# A minibinder for a pyridoxamine 5'-phosphate oxidase domain protein

The starting design is a helical minibinder of 93 residues that meets its target mainly through helices 3 and 4 and the loop between them. The target is a pyridoxamine 5'-phosphate oxidase N-terminal domain-containing protein from Mycobacteriales. All structures and effects on binding here come from a model's predictions, not from measurement.

Target sequence: MASLHDPQIRDFLSSGPKIGQLGYLGKDGRPLVVPIWFIVRGDALVVSTAADSAKAKALRRDPRVVLTADVDTIPYAYVQVQGVAEVETNPPQSKETFLEIARRYLSEQEAATFVEQYGSVDLALVTIRPTKIVPVFETG

Starting design: MSEDLRRFLEYVYKILKGSPEYLRVVRLLSEEELEDMLRWLKAYLLMFGFSIYDEDEDDADGRKNIRNFLRNFLRLKYLSEDSEFFKEKIKKQ

Computed backbone of the complex, before any changes:
């Protein structure tokens, strides 16, 4: 069974500034998908969002999620991670985690500025624990 | 002005309609500074995973949150006397 311990899967999800497409269930069970920054941490994926956002409320109501990352150039590949979200409101590590996520997509200097100018918002730290991983790699 | 910037500004105008922060930023910033603003806003939207098209009654809360986010972003980054942008803009004048 595929897992985040597989080096090919882990390297794919961690390399470059890949944007995740996070799927979750809205209030009436409607499927919703948003692009979001994420990182791989241990055996989980981690995203950060505003604590009072509709997304944070939805994940507390129904924690089933999917995150897919892909590349848009040949050779095409994607990894779909199905999982369960654990939502923590403003935990002690929230600001450090917010910075770690920003560093994946921004330069070190830009990430520091990014966090300093808006890192005081109450954050929800969302830890996605995988239940099933579907990797699709295309050999060129 | 790029088409992406024009569409973005129209969109933010609709969300922040009547907001003095939006009007001041549009008057204050050059086209290059508006493009930089667009880059930073895209980064924040991607960090938080904001959906700007929430479509049910809970979407009223989501729309209020993104409106407040945009207003605070403009105020803190561009309009506050303590912001690095404002300090640099004053120095150049």
């Amino acid at each position: 069974m595929a897992s985040l311990h597989d080096p090919q899967i882990r390297d794919f999800l961690s390399s470059g500034p890949k944007i995740g497409q996070l799927g979750y269930l809205g209030k009436d069970g409607r499927p919703l998908v948003v692009p979001i920054w994420f990182i791989v941490r241990g055996d989980a994926l981690v995203v950060s969002t505003a604590a009072d956002s509709a997304k944070a409320k939805a994940l507390r109501r129904d924690p089933r999620v999917v995150l897919t990352a892909d590349v848009d150039t040949i050779p095409y590949a994607y990894v779909q991670v199905q999982g369960v979200a654990e939502v923590e409101t403003n935990p002690p590590q929230s600001k450090e985690t917010f910075l770690e996520i920003a560093r994946r997509y921004l330069s070190e200097q830009e990430a520091a500025t990014f966090v300093e100018q808006y890192g005081s918002v109450d954050l929800a730290l969302v830890t996605i624990r995988p239940t099933k991983i579907v990797p699709v790699f295309e050999t060129g | 002005m790029s088409e992406d910037l024009r569409r973005f500004l129209e969109y933010v105008y609709k969300i922040l309609k009547g907001s003095p922060e939006y009007l001041r930023v549009v008057r204050l910033l050059s086209e290059e500074e508006l493009e930089d603003m667009l880059r930073w806003l895209k980064a924040y939207l991607l960090m938080f995973g904001f959906s700007i098209y929430d479509e049910d009654e809970d979407d009223a809360d989501g729309r209020k949150n993104i409106r407040n986010f945009l207003r605070n972003f403009l105020r803190l980054k561009y309009l506050s006397e303590d912001s690095e942008f404002f300090k640099e803009k004053i120095k150049k004048q």

On binder helix 3, A43, L46, M47 and F48 face a largely hydrophobic target surface that includes P35, W37, F98, I101 and F114. Binder W40 and Y44 lie along the target helix running through E110 to Y118. The loop and helix 4 add mostly polar contacts, with target R30, D52, K55 and K57. Every edit below is made to the binder, and each design is compared with its parent, the best design up to that point.

1. F69->L changes a helix 4 residue that rests against target Y118. With leucine in place, predicted binding is far weaker than for the parent, here the starting design. The model cannot place this binder with confidence, so there are no new contacts to read. Leucine is still hydrophobic, which suggests that the flat aromatic ring is what suits target Y118.

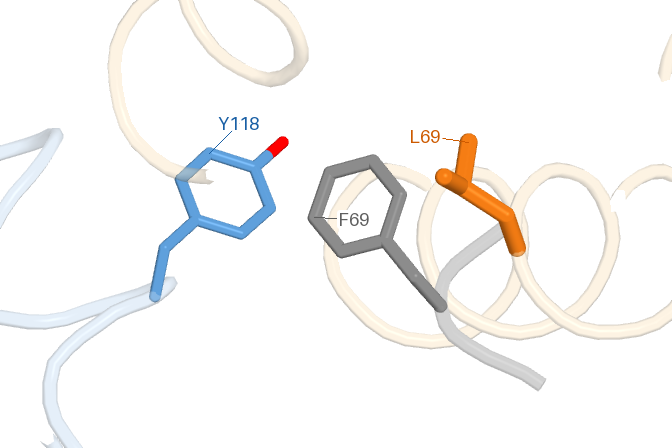
F69->L beside target Y118, with the old side chain in gray, the new one in orange and target residues in blue. Each close-up shows one of several predicted models, with close polar atoms joined by dashes; a bond that most other predictions lack is treated as absent in the text.

2. W40->N replaces the helix 3 tryptophan lying across target E110, T113 and F114. The modelled complex seems much more loosely bound, and no reliable pose emerges. A small polar amide probably cannot cover the stretch of target helix that the indole ring spans.

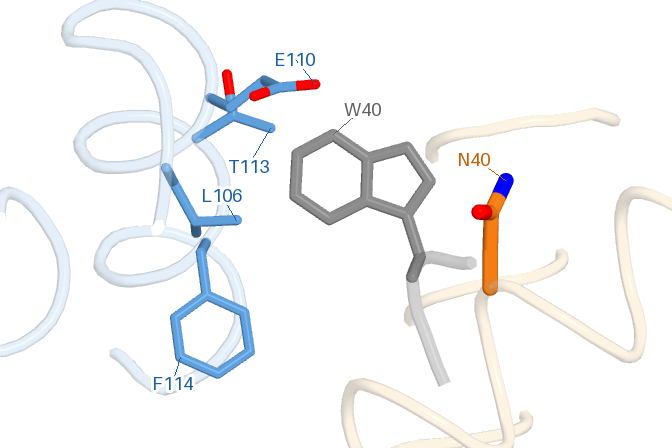
W40->N with target L106, E110, T113 and F114.

3. M47->R alters the helix 3 side chain that reaches among target W37, F98, I101, A102 and F114. Under this edit, predicted binding is far worse, and the binder's position becomes uncertain. The likely cost is burying a large charged group in a nonpolar pocket.

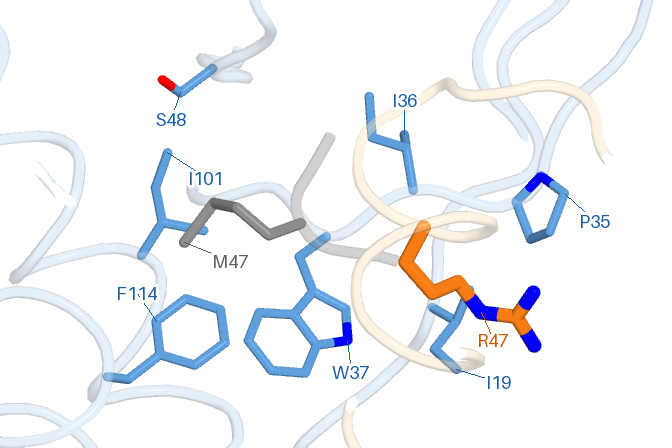
M47->R laid onto the parent's pose, near target residues including P35, W37, I101 and F114.

4. M47->A cuts the same pocket residue back to a methyl group. With alanine in place, computed binding is weaker than for the parent. A47 still touches target W37, F98 and F114 but no longer reaches I101 or A102. Leaving the pocket partly empty appears to cost less than putting a charge in it.

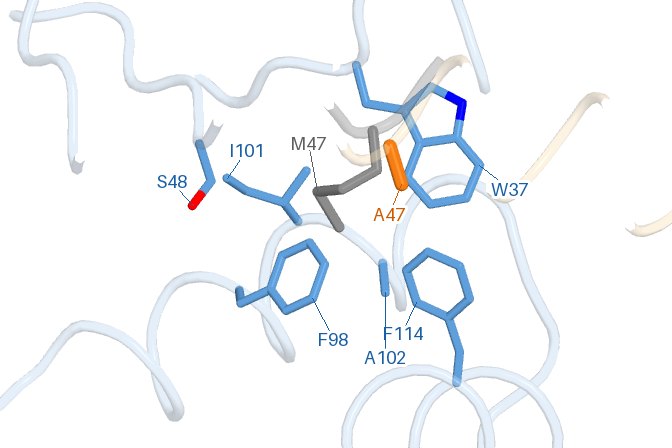
M47->A among target W37, F98, I101, A102 and F114.

5. M47->V, in the pocket, comes with N65->K on helix 4, where the asparagine hydrogen-bonds to the backbone of target D52. The predicted complex seems more loosely bound. V47 gains a backbone hydrogen bond to target T49 but misses I101 and A102, while K65 forms a salt bridge with target D52. The pose shifts, and binder Y44 and L46 lose their hydrogen bonds to the target backbone. Valine's short reach may be responsible, though the two edits cannot be separated.

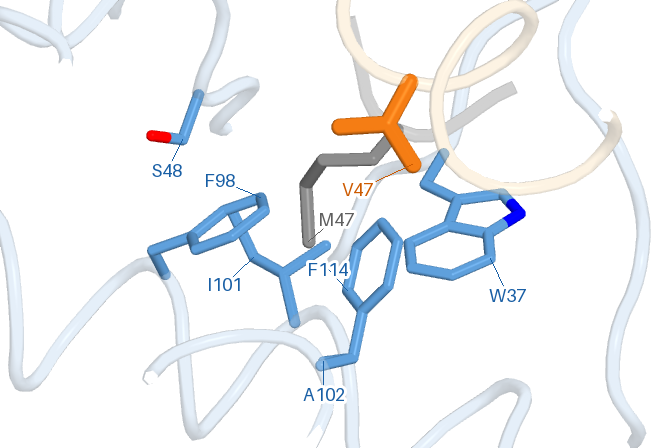
M47->V with target W37, F98, I101, A102 and F114.

6. A43->L enlarges a helix 3 residue tucked against target W37 and F114, and F50->I changes a loop residue that only grazes target K55. Under the pair, modelled binding is worse. L43 contacts target W37 and L106, leaving F114, and I50 has no lasting contact. Binder M47 also loses target A102, and binder F48 loses target Y118. Leucine may be wedging the helix outward, but its effect is not isolated.

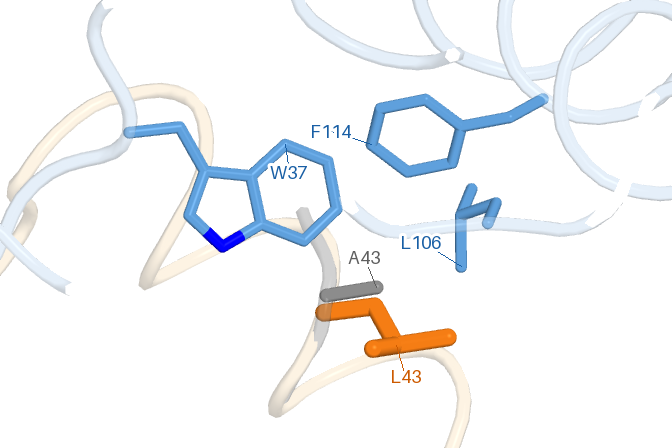
A43->L beside target W37, L106 and F114.

7. A43->I alone puts a beta-branched side chain where alanine meets target W37 and F114. With it in place, binding is expected to be far weaker than for the parent. The model settles on no clear arrangement, plausibly because these rings leave little room for bulk near the binder's backbone.

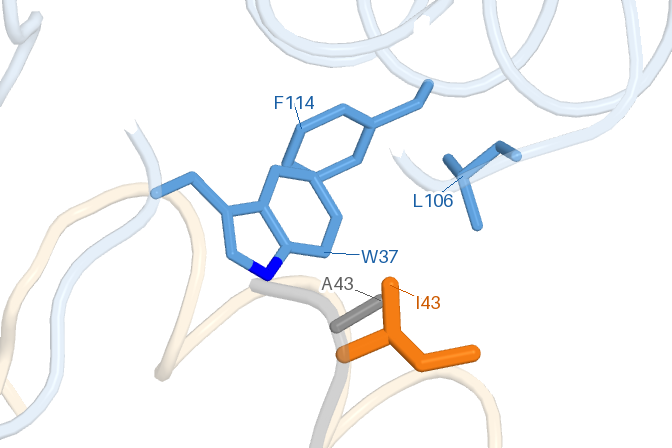
A43->I next to target W37, L106 and F114.

8. M47->E brings an acid to the site lined by target W37, F98, I101, A102 and F114. The computed complex seems much more loosely bound and has no dependable pose. Glutamate is close to methionine in length, so the problem is probably its charge, which is costly to take out of water.

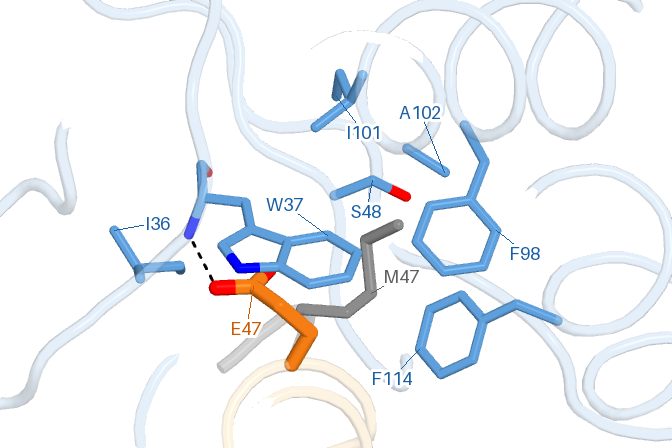
M47->E among target W37, F98, I101, A102 and F114.

9. W40->R and M47->T replace both the ring covering target E110, T113 and F114 and the methionine in the pocket. Under these edits, predicted binding is far worse, with no trustworthy contacts to inspect. Each removes nonpolar surface from around target F114, so either or both could be to blame.

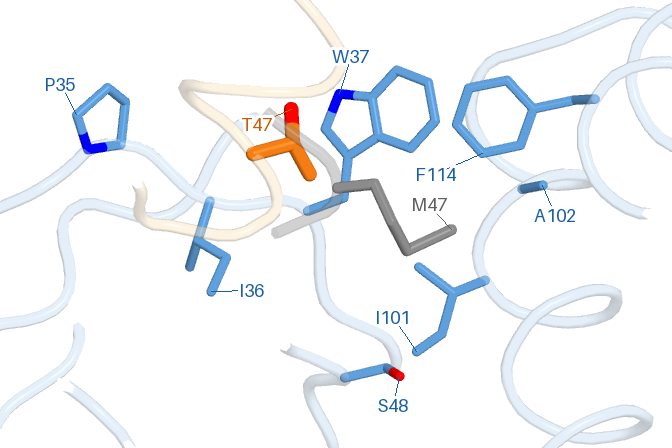
M47->T laid onto the parent's pose, near target residues including W37, I101, A102 and F114.

10. K77->L changes a helix 4 lysine that just brushes target T113 and Q117. With leucine in place, modelled binding is far weaker than for the parent, and the placement is uncertain. The lysine's faint contacts do not explain so large a loss.

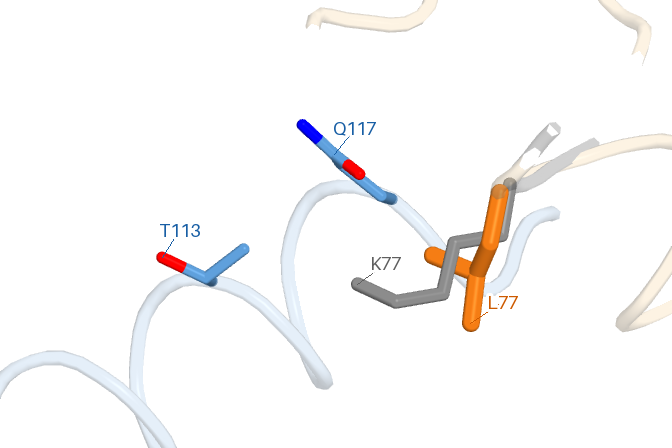
K77->L near target T113 and Q117.

11. W40->T substitutes threonine for the tryptophan on target E110, T113 and F114. The predicted complex seems much more loosely bound and lacks a well-defined pose. As with asparagine, the simplest reading is that a short polar side chain cannot stand in for a broad ring.

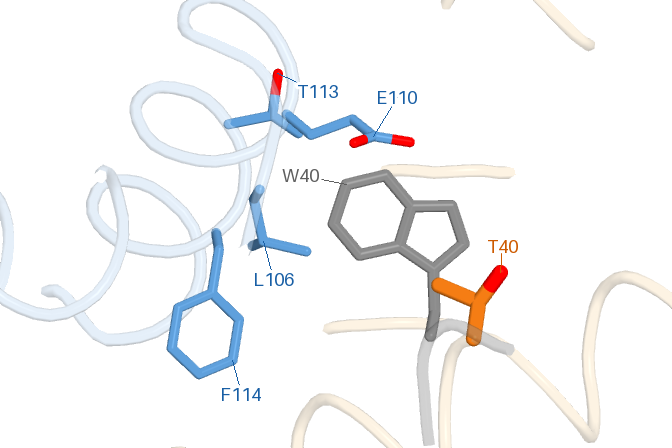
W40->T with target L106, E110, T113 and F114.

12. S19->N, in a loop with no regular target contact, is paired with M47->E in the hydrophobic pocket. Under the pair, computed binding is far worse, and the binder cannot be placed reliably. M47->E alone has the same outcome in design 8, so this says little about S19->N.

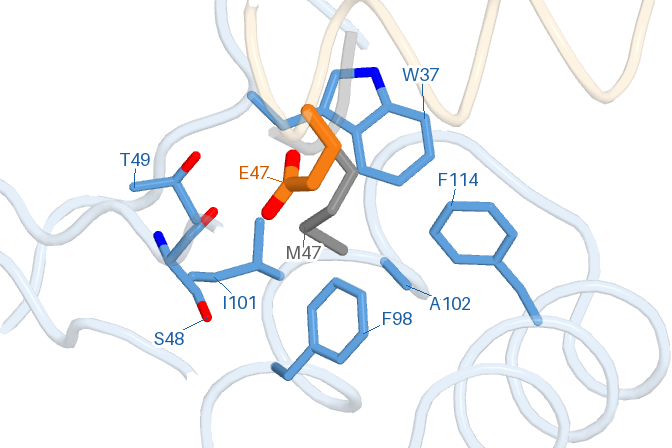
M47->E with target residues including W37, T49, F98, I101 and F114.

13. A43->P puts proline into helix 3, where alanine touches target W37 and F114. With proline in place, predicted binding is far weaker than for the parent, and no convincing pose appears. Proline lacks the backbone NH that a helix uses for hydrogen bonding, so it may distort the helix as well as crowd the site.

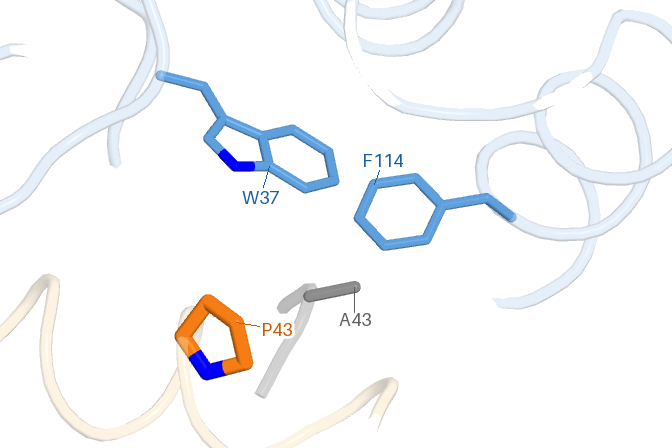
A43->P laid onto the parent's pose, beside target W37 and F114.

14. F50->V shrinks the loop residue that skims target K55. The modelled complex seems more tightly bound, and this design becomes the parent. V50 makes no persistent target contact, but binder F48 now reaches target V121, while binder Y44 loses its hydrogen bond to the backbone of target F114. The benefit looks indirect, perhaps a change in how the loop settles, and the contacts do not clearly account for it.

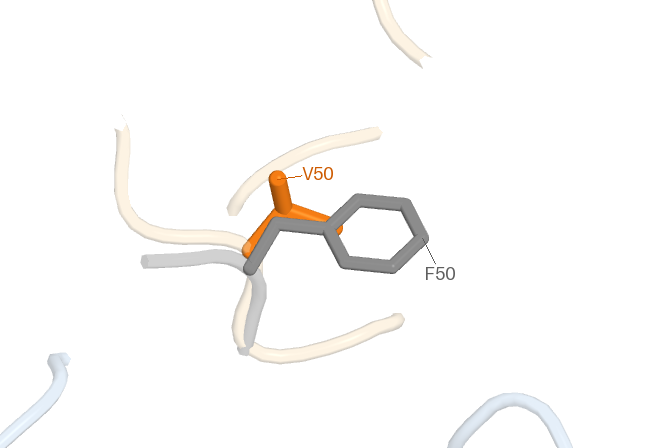
F50->V, with no target residue close enough to draw.

15. L45->Y, made on the parent carrying V50, changes a helix 3 residue in marginal contact with target P35. Under this edit, binding is expected to be worse. Y45 engages target P35 just as lightly, and binder F48 loses both its backbone hydrogen bond to target K55 and its contact with V121. The larger ring may disturb the end of the helix while adding no packing of its own.

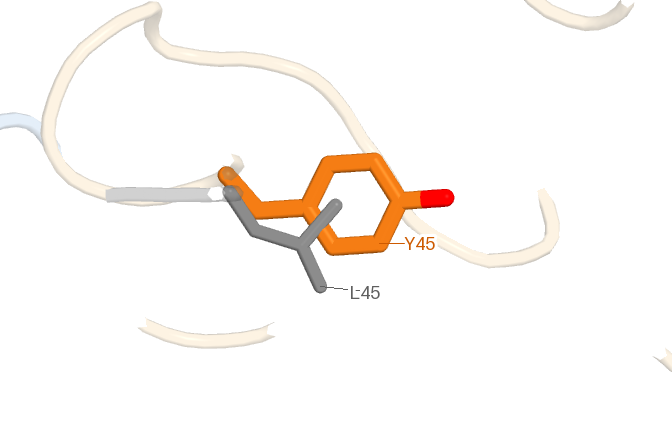
L45->Y, with no target residue near enough to be shown.

16. Y44->Q removes the helix 3 ring that leans on target Y118. With glutamine in place, computed binding is far weaker than for the parent, and the pose is unresolved. The parent already lacks the hydrogen bond from Y44 to target F114, so lost aromatic packing is the likelier cause.

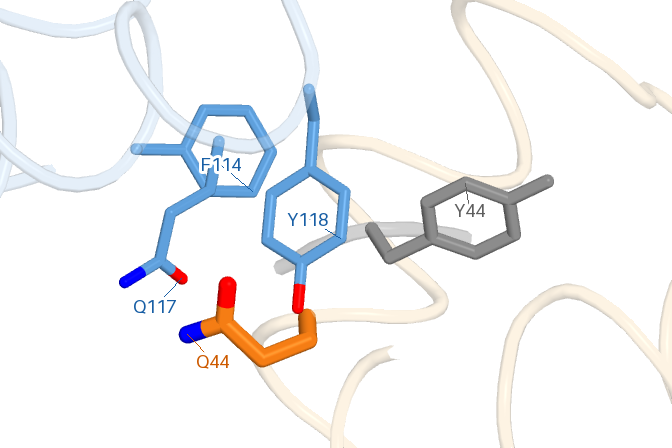
Y44->Q laid onto the parent's pose, with target F114, Q117 and Y118.

17. G62->D adds a side chain at a helix 4 position with no stable target contact. The predicted complex seems more tightly bound, and D62 joins V50 in the new parent. D62 sits against target S53 and hydrogen-bonds to the backbone of target A54. Salt bridges form from binder D61 to target K57 and from binder K64 to target D52, although binder F48 lets go of target V121. Aspartate probably suits this spot because target A54 begins a helix, where exposed backbone NH groups favor a carboxylate.

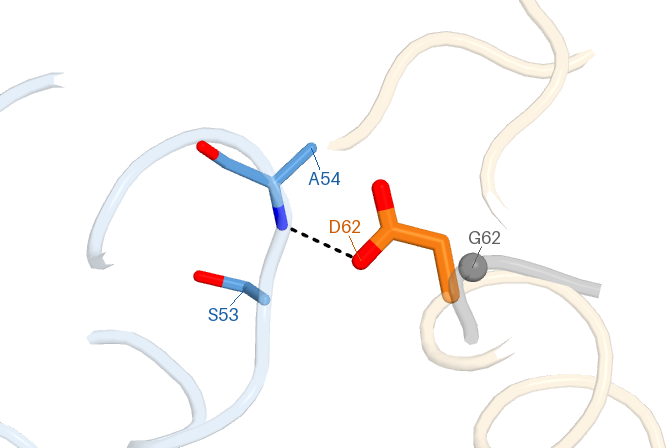
G62->D beside target S53 and A54, with the old binder laid onto the new pose.

18. D59->Y changes a loop residue that touches target A54 and forms a salt bridge with K57, while F69->Y adds a hydroxyl to the ring on target Y118. Under the pair, predicted binding is better, and both edits are kept. Y59 stays on target A54 without the salt bridge. Y69 contacts target F114, Q117 and Y118 and hydrogen-bonds to Q117. Binder W40 gains target T113 and Q117, and target Y118 trades contact with binder Y44 for binder F48. The new contacts point toward Y69, but neither edit is tested alone.

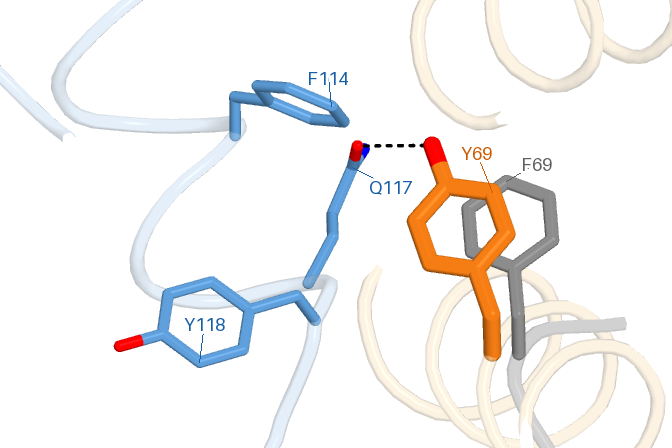
F69->Y with target F114, Q117 and Y118.

Design 18 is the best overall. It carries F50->V, D59->Y, G62->D and F69->Y, has a confidently modelled interface, and is predicted to bind far better than the starting design.

Final design: MSEDLRRFLEYVYKILKGSPEYLRVVRLLSEEELEDMLRWLKAYLLMFGVSIYDEDEDYADDRKNIRNYLRNFLRLKYLSEDSEFFKEKIKKQ

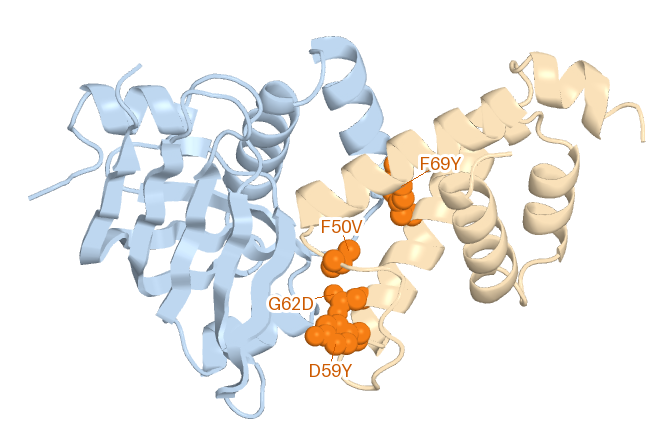
The whole final complex, with the target in pale blue, the binder in pale orange and side chains that differ from the start as orange spheres.

For this target, the predictions favor a close-fitting hydrophobic face on binder helix 3. That means a long nonpolar methionine at 47, a small alanine at 43, and aromatic rings at 40 and 44 around target F114. Binder L46 and F48, never edited, supply further packing and backbone hydrogen bonds. On helix 4, the predictions favor aspartate at 62, facing the backbone of target A54, and an aromatic ring at 69. In the binder's loop, valine is preferred to phenylalanine at 50, while tyrosines at 59 and 69 are supported only as a pair. The predictions argue against charged or shortened side chains at 47, bulk or proline at 43, loss of the rings at 40, 44 or 69, tyrosine at 45 and leucine at 77.